User: The target is an XRE family transcriptional regulator, or possibly one domain of it: MTREELLKSYILKQYRTVKDFSVAIGLPYTTIDGILRRGVMNTRVENMIRVCQFLGISLDALVAGRIEPYSDRPSFSIDDVSALEKYHNLPASDKETVDFVLNRHAQRAESAETTKV

The starting minibinder is: SDEDELEKEMKGMAEEVKALGPSSSAVQQRFVLYFDSAVKVKKRIKRIKRKIKKNGASKKSLKDLKSTKRILKMNVKKLRSLHQAIIKEAANQ

Folding the sequences together gives this model.
Amino acid sequence: MTREELLKSYILKQYRTVKDFSVAIGLPYTTIDGILRRGVMNTRVENMIRVCQFLGISLDALVAGRIEPYSDRPSFSIDDVSALEKYHNLPASDKETVDFVLNRHAQRAESAETTKV
Amino acid sequence: SDEDELEKEMKGMAEEVKALGPSSSAVQQRFVLYFDSAVKVKKRIKRIKRKIKKNGASKKSLKDLKSTKRILKMNVKKLRSLHQAIIKEAANQ
């Protein structure tokens, strides 16, 4: 199924028609129908944010072709965002070192002892 | 009316959420979206009822009224769920 077909199916699990959904969310029917026919990427991003917030689903997952619940617990905390910014600012060689360490610890979480590079 | 009772209930929930103080959490943002939606949906029910009173009932207008009333009930059900989630979130502070 395309992501637009998945989105339509998810809407229709909760609303009898797309028209009913448009009434509920307070967007014109033509706006919702346009998203479903022309694509998620062919509408204003604020409309997609509003749709996803109202439905309680992740916009990032939807763009990637999945319907996933949006959690108030973000996958990225403030500490996570800070770590990502630090990582993105590293030279390529330092990124490789971080990747190596992360991969070793991920493997250890399944079966092996913690080791450092 | 049933719509007036639902409006009273959702306004009560909104006052309780307001009393917890400001928050930018996704649950509270979603509560605000459903509250605003419910207010507009109730106004839409009034408009449909006024048109029926003025012009007489039609198959389309009765269907629109029925579906719009269902949407209001669904929105209040969502508000109840979001309200409880907000209370839980606040208690975990």
């Amino acid at each position: 199924m395309t992501r637009e077909e998945l989105l339509k199916s998810y809407i229709l699990k909760q609303y009898r028609t797309v028209k009913d959904f448009s009434v509920a969310i307070g967007l014109p029917y033509t706006t919702i129908d346009g998203i479903l026919r022309r694509g998620v990427m062919n509408t204003r991003v604020e409309n997609m944010i509003r749709v996803c917030q109202f439905l309680g689903i992740s916009l990032d997952a939807l763009v990637a072709g999945r319907i996933e619940p949006y959690s108030d617990r973000p996958s990225f905390s403030i500490d996570d965002v800070s770590a990502l910014e630090k990582y993105h600012n590293l030279p390529a060689s330092d990124k490789e070192t971080v990747d190596f360490v992360l991969n070793r610890h991920a493997q250890r979480a399944e079966s092996a002892e913690t080791t450092k590079v | 009316s049933d719509e007036d009772e639902l409006e009273k209930e959702m306004k009560g929930m909104a006052e309780e959420v307001k009393a917890l103080g400001p928050s930018s959490s996704a649950v509270q943002q979603r509560f605000v979206l459903y509250f605003d939606s419910a207010v507009k949906v109730k106004k839409r029910i009034k408009r449909i009822k006024r048109k029926i009173k003025k012009n007489g009932a039609s198959k389309k207008s009765l269907k629109d009224l029925k579906s719009t009333k269902r949407i209001l009930k669904m929105n209040v059900k969502k508000l109840r769920s979001l309200h409880q989630a907000i209370i839980k979130e606040a208690a975990n502070q």

Expert: All structures and binding changes here are computed, and none has been confirmed by measurement.

User: What's the binding verdict on R30M with V41A?

Expert: Unfavorable: much weaker predicted binding. In the starting design, our current lead, binder Arg30 hydrogen-bonds to the backbone of target Gln53, Phe54 and Leu55, while binder Val41 grazes target Val23. Methionine's side chain cannot make those bonds, but the mutant has no reliable pose, and neither replacement can be singled out.

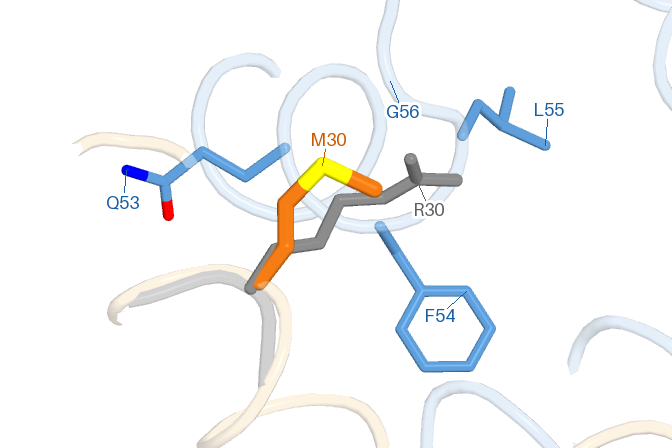
R30M overlaid on the lead's pose by target Gln53, Phe54, Leu55 and Gly56, with the old side chain gray, the new orange and target residues blue. The close-ups each come from a single predicted structure, whose polar contacts are dashed; a bond that most other predictions lack is treated as absent in the text.

User: Is the S25E, L33F, I71L mutant a weaker or stronger partner?

Expert: Much weaker, the model suggests. The binder docks differently: its residue 33 leaves target Gln53 for a hydrophobic patch including Val40, Met41 and Leu59, and its residue 71 leaves target Asp20, Val23 and Ala24 for Val45 and Glu46. Binder Glu25 finds no steady partner.

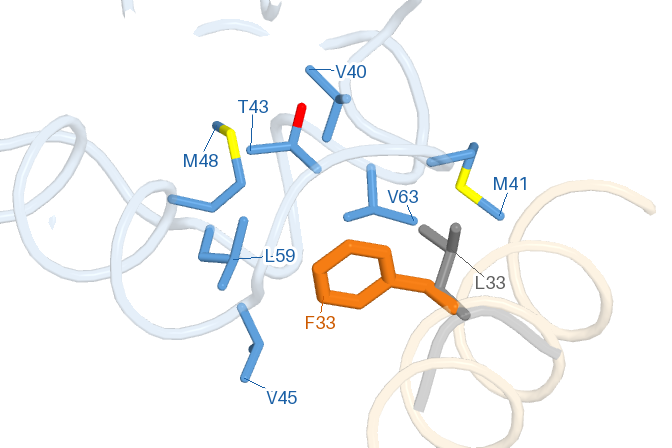
L33F overlaid in the mutant's pose, near target Val40, Met41, Val45, Leu59 and Val63.

User: Is S25T with R30L a favorable change?

Expert: Neutral in the prediction, so the lead stays. Binder Leu30 still rests against target Gln53 but loses arginine's hydrogen bonds, and Thr25 makes no lasting contact. Binder Ser37 lets go of target Ala24 and Phe54, while binder Asp36 gains a salt bridge to target Arg50 and binder Leu33 reaches Arg50 and Phe54. Gains may offset losses.

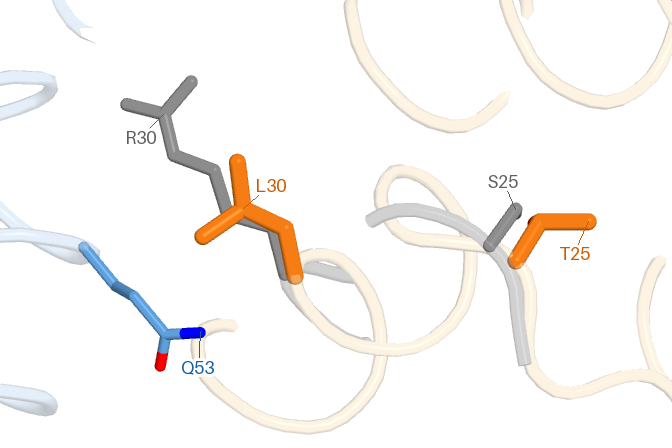
R30L and S25T overlaid in the mutant's pose, with target Gln53.

User: What's the verdict on S25N, R30N and R44S?

Expert: Unfavorable: binding is predicted to fall sharply. The pose shifts, binder Asn30 only brushes target Gln53, Asn25 has no steady contact, and Ser44 loses arginine's packing on target Val23. The salt bridge to target Arg50 appears again, but shortening both arginines may cost more than it repays.

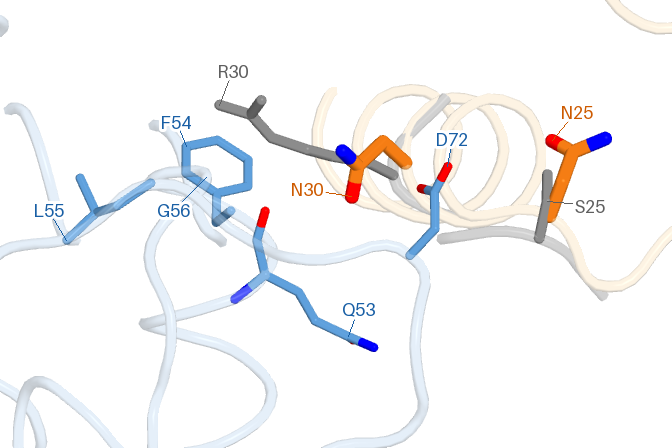
R30N and S25N with target Gln53, Phe54, Leu55, Gly56 and Asp72.

User: Does R30Y alone make a weaker or stronger partner?

Expert: Weaker, by the prediction. Binder Tyr30 lies against target Tyr70 instead of bonding to the backbone at Gln53 to Leu55, and the pose shifts. The rigid ring probably fits that helix end poorly, and a new hydrogen bond from binder Lys78 to target Tyr15 does not compensate.

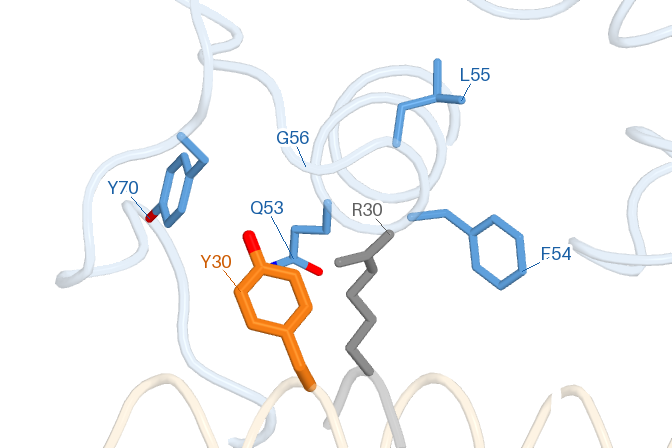
R30Y with target Gln53 through Gly56 and Tyr70.

User: Would R44Q, R70H and E89D be favorable?

Expert: No, they are predicted to weaken binding. They remove like-charge pairings with target Lys19, Arg16 and Asp72, respectively. However, binder His70 lacks arginine's salt bridge to target Asp20, and binder Gln44 hardly reaches target Val23. Those contacts may matter more than the repulsion.

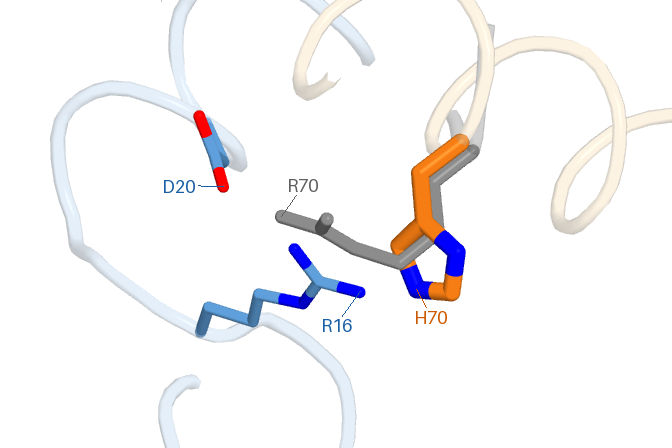
R70H with target Arg16 and Asp20.

User: How does the verdict go for R30A with L33Y?

Expert: Unfavorable: a large predicted loss, with no dependable pose. Both binder positions originally touch target Gln53. Alanine removes one long hydrogen-bonding side chain while tyrosine adds bulk a helical turn away, and either could be responsible.

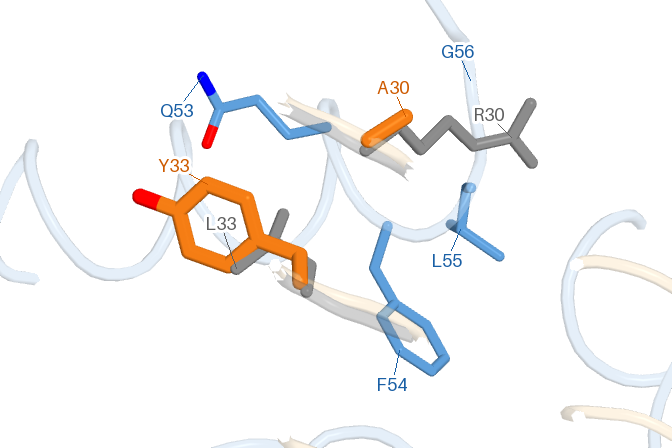
L33Y and R30A overlaid on the lead's pose, by target Gln53 through Gly56.

User: Is the Y34E, R44N mutant weaker or stronger?

Expert: Far weaker in the model, which cannot place it confidently. Binder Tyr34 packs against target Phe54 and bonds to its backbone, while binder Arg44 covers target Val23. Glutamate and asparagine plausibly offer these hydrophobic neighbors too little surface.

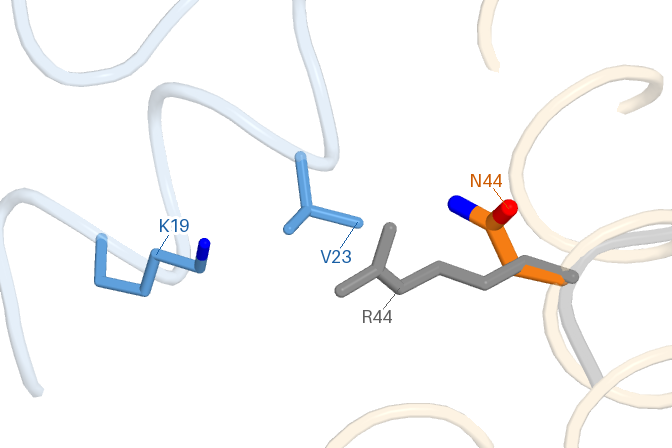
R44N overlaid on the lead's pose, by target Lys19 and Val23.

User: Are S25Y, Q29Y and R70W favorable together?

Expert: No, modelled binding weakens. Each ring finds a target partner: Tyr25 meets Arg73, Tyr29 meets Gln53, and Trp70 meets Tyr15 and Arg16. But the pose shifts, the salt bridge to target Asp20 disappears, and binder Arg30 loses its bonds to target Gln53 and Leu55. The added bulk seems to displace useful contacts.

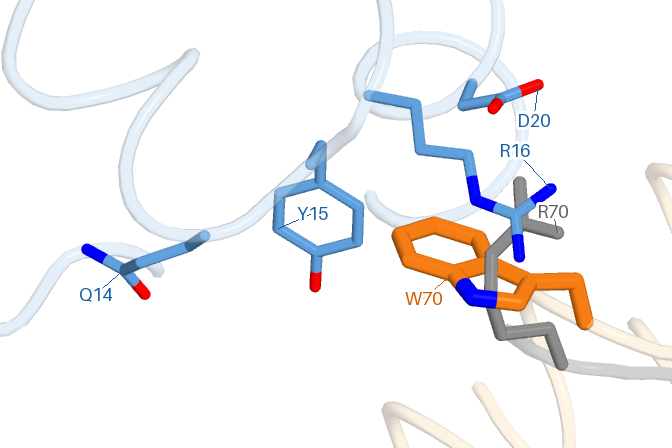
R70W with target Gln14, Tyr15, Arg16 and Asp20.

User: What's the verdict on Y34E with R70E?

Expert: Unfavorable: much weaker predicted binding, without a trustworthy pose. Binder Glu70 might attract target Arg16, but it would repel target Asp20, its former salt-bridge partner. The binder also loses its ring against target Phe54, so the two effects cannot be separated.

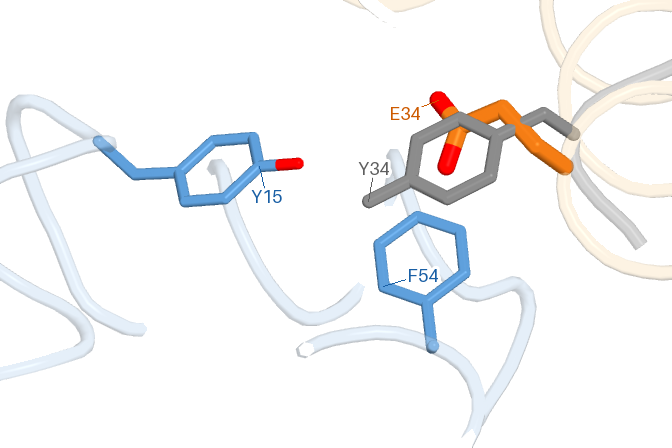
Y34E with target Tyr15 and Phe54.

User: Do V27L, L33F and S37I give a weaker or stronger partner?

Expert: Much weaker, as computed, and no pose is convincing. Binder Val27 has no steady target contact, but Leu33 touches target Gln53 and Ser37 bonds to the backbone of target Ala24. Isoleucine lacks serine's hydroxyl and, together with phenylalanine, may crowd the surface around target Phe54.

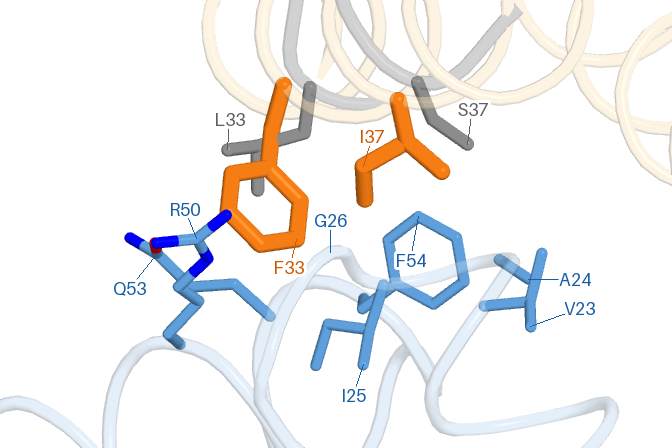
L33F and S37I overlaid on the lead's pose, near target Ala24, Gln53 and Phe54.

User: Is the combination S25A, L33D and E89Q favorable?

Expert: No, the prediction is unfavorable. Binder Asp33 hydrogen-bonds to target Gln53 and touches Phe54, Gln89 removes a repulsion with target Asp72, and Ala25 has no steady partner. Binder Arg30 loses its bond to target Leu55. Placing a charge against the Phe54 ring may be costly, though that replacement is not isolated.

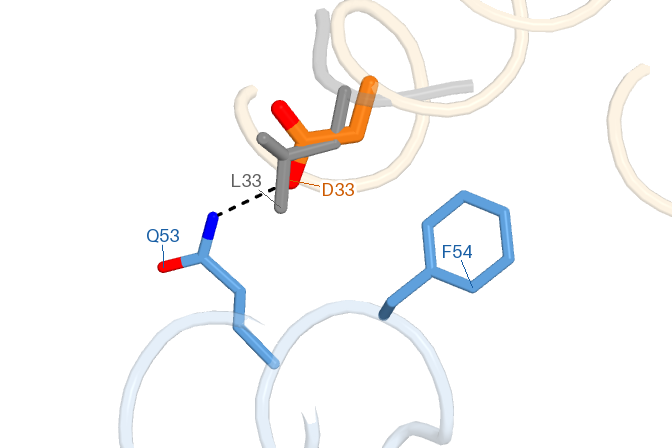
L33D with target Gln53 and Phe54.

User: What's the binding verdict on V27I?

Expert: Favorable: stronger predicted binding, making this mutant the current lead. Neither side chain steadily touches the target, so direct contacts don't explain it. The extra carbon may adjust how the binder's second helix sits: its Leu33 gains target Arg50 and Phe54, and its Ser37 switches its backbone bond from target Ala24 to Ile25.

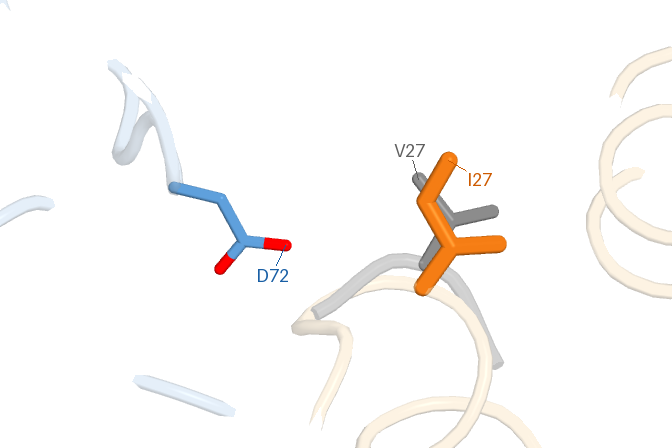
V27I with target Asp72.

User: Does adding K40R and K78H make it weaker or stronger?

Expert: Stronger, the model indicates, and both replacements join the current lead. Binder Lys40 sat near the like-charged target Arg50, whereas Arg40 bonds to the backbone of target Ala24, a helix end that suits arginine's hydrogen-bond donors. Binder His78 meets target Gln14, where lysine had no steady contact. Binder Ser37 also returns to target Ala24 and Phe54, and binder Asn75 bonds to target Tyr15. Either replacement could drive the gain.

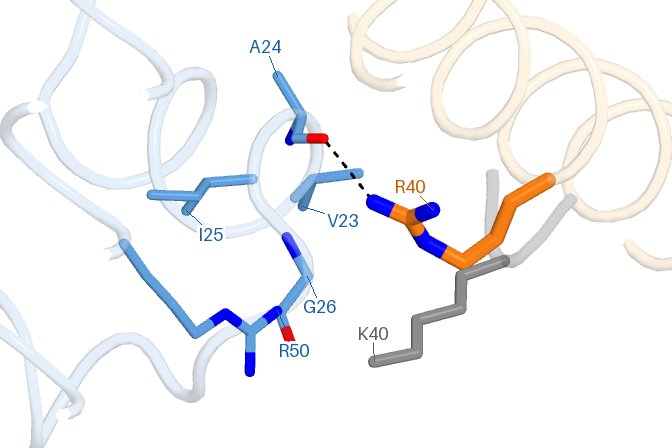
K40R with target Val23 through Gly26 and Arg50.

User: Would L33Y, S37A and R44L be favorable?

Expert: No, predicted binding drops steeply. Binder Tyr33 gains a hydrogen bond to target Gln53 but loses Phe54, Ala37 cannot keep serine's bond to target Ala24, and Leu44 scarcely touches target Val23. Binder Arg30 also loses its bond to target Gln53. Together, these losses probably loosen the second helix's hold.

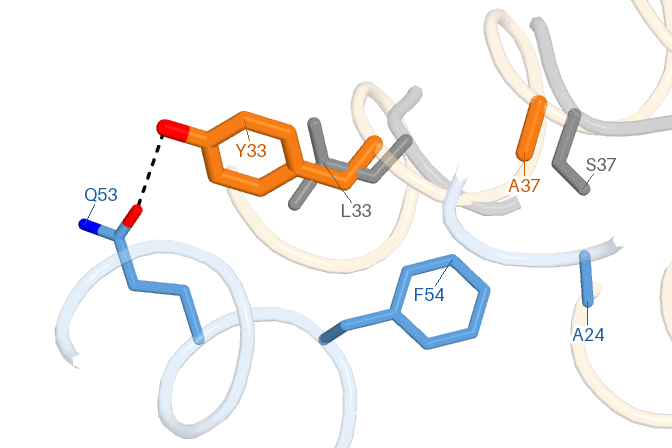
L33Y and S37A with target Ala24, Gln53 and Phe54.

User: What's the verdict on N75L?

Expert: Unfavorable: a large computed loss, leaving no reliable pose. In the current lead, binder Asn75 hydrogen-bonds to target Tyr15. Leucine cannot, but the missing bond need not be the cause; its bulkier, nonpolar side chain may simply fit badly there.

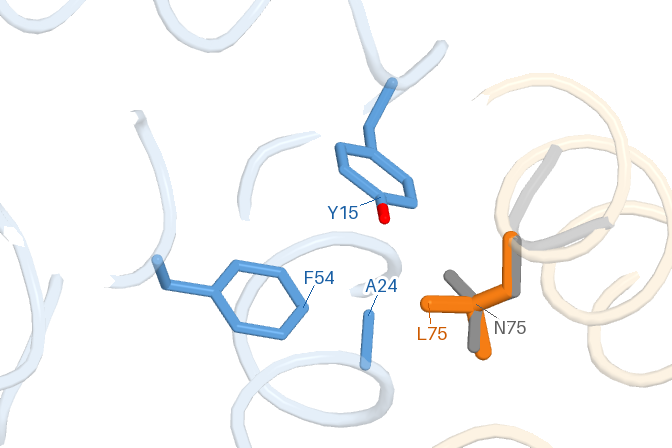
N75L overlaid on the lead's pose, by target Tyr15, Ala24 and Phe54.

User: Is the K18R, Y34N mutant a weaker or stronger partner?

Expert: Weaker, according to the prediction. Binder residue 18 has no steady target contact either way. Binder Asn34 still touches target Phe54 but loses the backbone bond, perhaps for lack of reach. The binder's bonds to target Gln53 and Tyr15 also go, as does His78's packing on target Gln14.

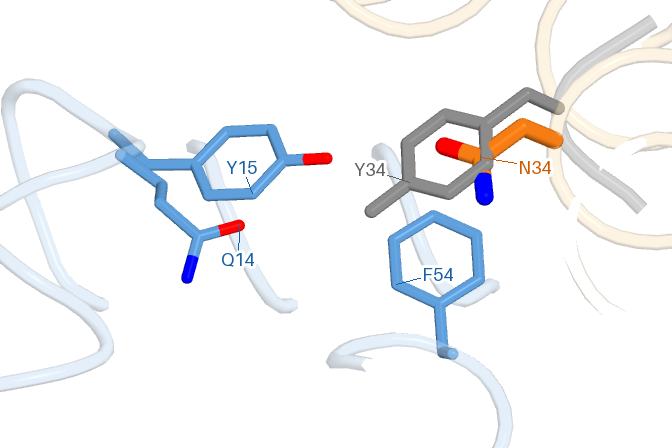
Y34N with target Gln14, Tyr15 and Phe54.

User: Is I71Y a favorable change?

Expert: No, it is strongly unfavorable in the model, and the pose becomes uncertain. Binder Ile71 nestles against target Asp20, Val23 and Ala24. That spot seems shaped for a compact, branched side chain, with little room for a tyrosine ring.

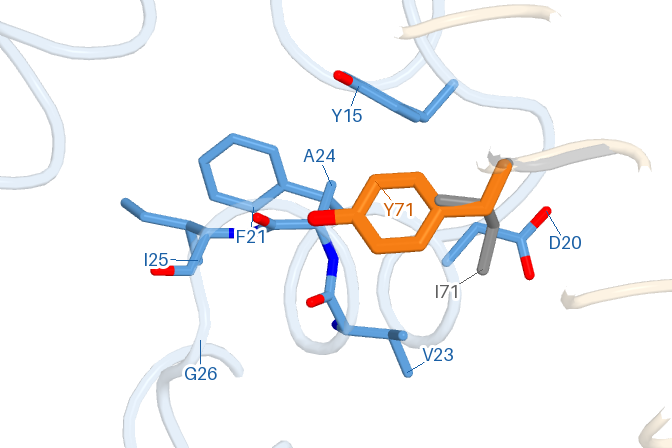
I71Y overlaid on the lead's pose, near target Asp20, Val23 and Ala24.

User: What's the verdict on R30Q, Y34H and M74I?

Expert: Favorable: stronger predicted binding, so all three enter the current lead. Binder Gln30 keeps only the backbone bond to target Phe54, His34 preserves tyrosine's packing and backbone bond there, and Ile74 stays on target Tyr15 while leaving Gln14. Binder Asn75 loses its bond to target Tyr15, so that bond appears dispensable. The contacts don't explain the gain, and no single replacement can take credit.

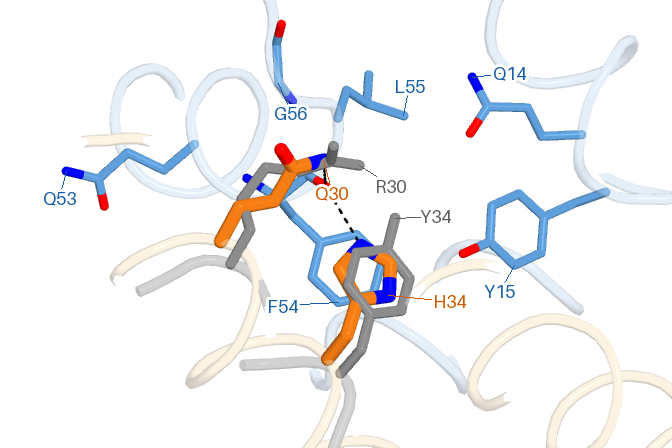
R30Q and Y34H with target Gln14, Tyr15 and Gln53 through Gly56.

User: Which design is best overall?

Expert: That last mutant, carrying V27I, R30Q, Y34H, K40R, M74I and K78H. It has a confidently modelled interface and is predicted to bind far better than the start: SDEDELEKEMKGMAEEVKALGPSSSAIQQQFVLHFDSAVRVKKRIKRIKRKIKKNGASKKSLKDLKSTKRILKINVKHLRSLHQAIIKEAANQ

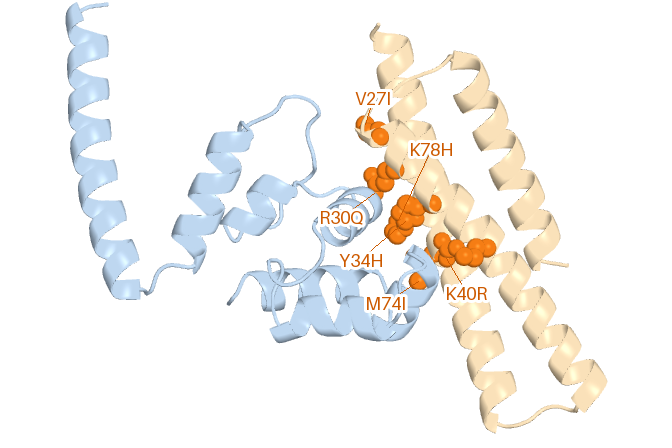
The final complex, with target pale blue, binder pale orange and changed side chains as orange spheres.

User: What does this target want from a binder?

Expert: The predictions favor hydrogen bonds to the backbone at two target helix ends, supported by close packing. Around target Phe54, they favor a donor such as glutamine at binder position 30, leucine at 33, and a hydrogen-bonding ring at 34. Around target Val23 and Ala24, they favor serine at binder position 37, arginine at 40 and 44, and isoleucine at 71. Binder Arg70, Ile74 and His78 cover target Arg16, Tyr15 and Gln14, respectively, while binder Ala26 meets target Tyr70 and Asp72. Isoleucine at binder position 27 seems to help indirectly.

The predictions disfavor tyrosine at binder positions 30 or 71 and leucine at 75. With less certainty, because the replacements came in groups, they also disfavor rings at 33, acids at 33 or 34, and replacing Ser37, Arg44 or Arg70, even where that removes a like-charge pairing.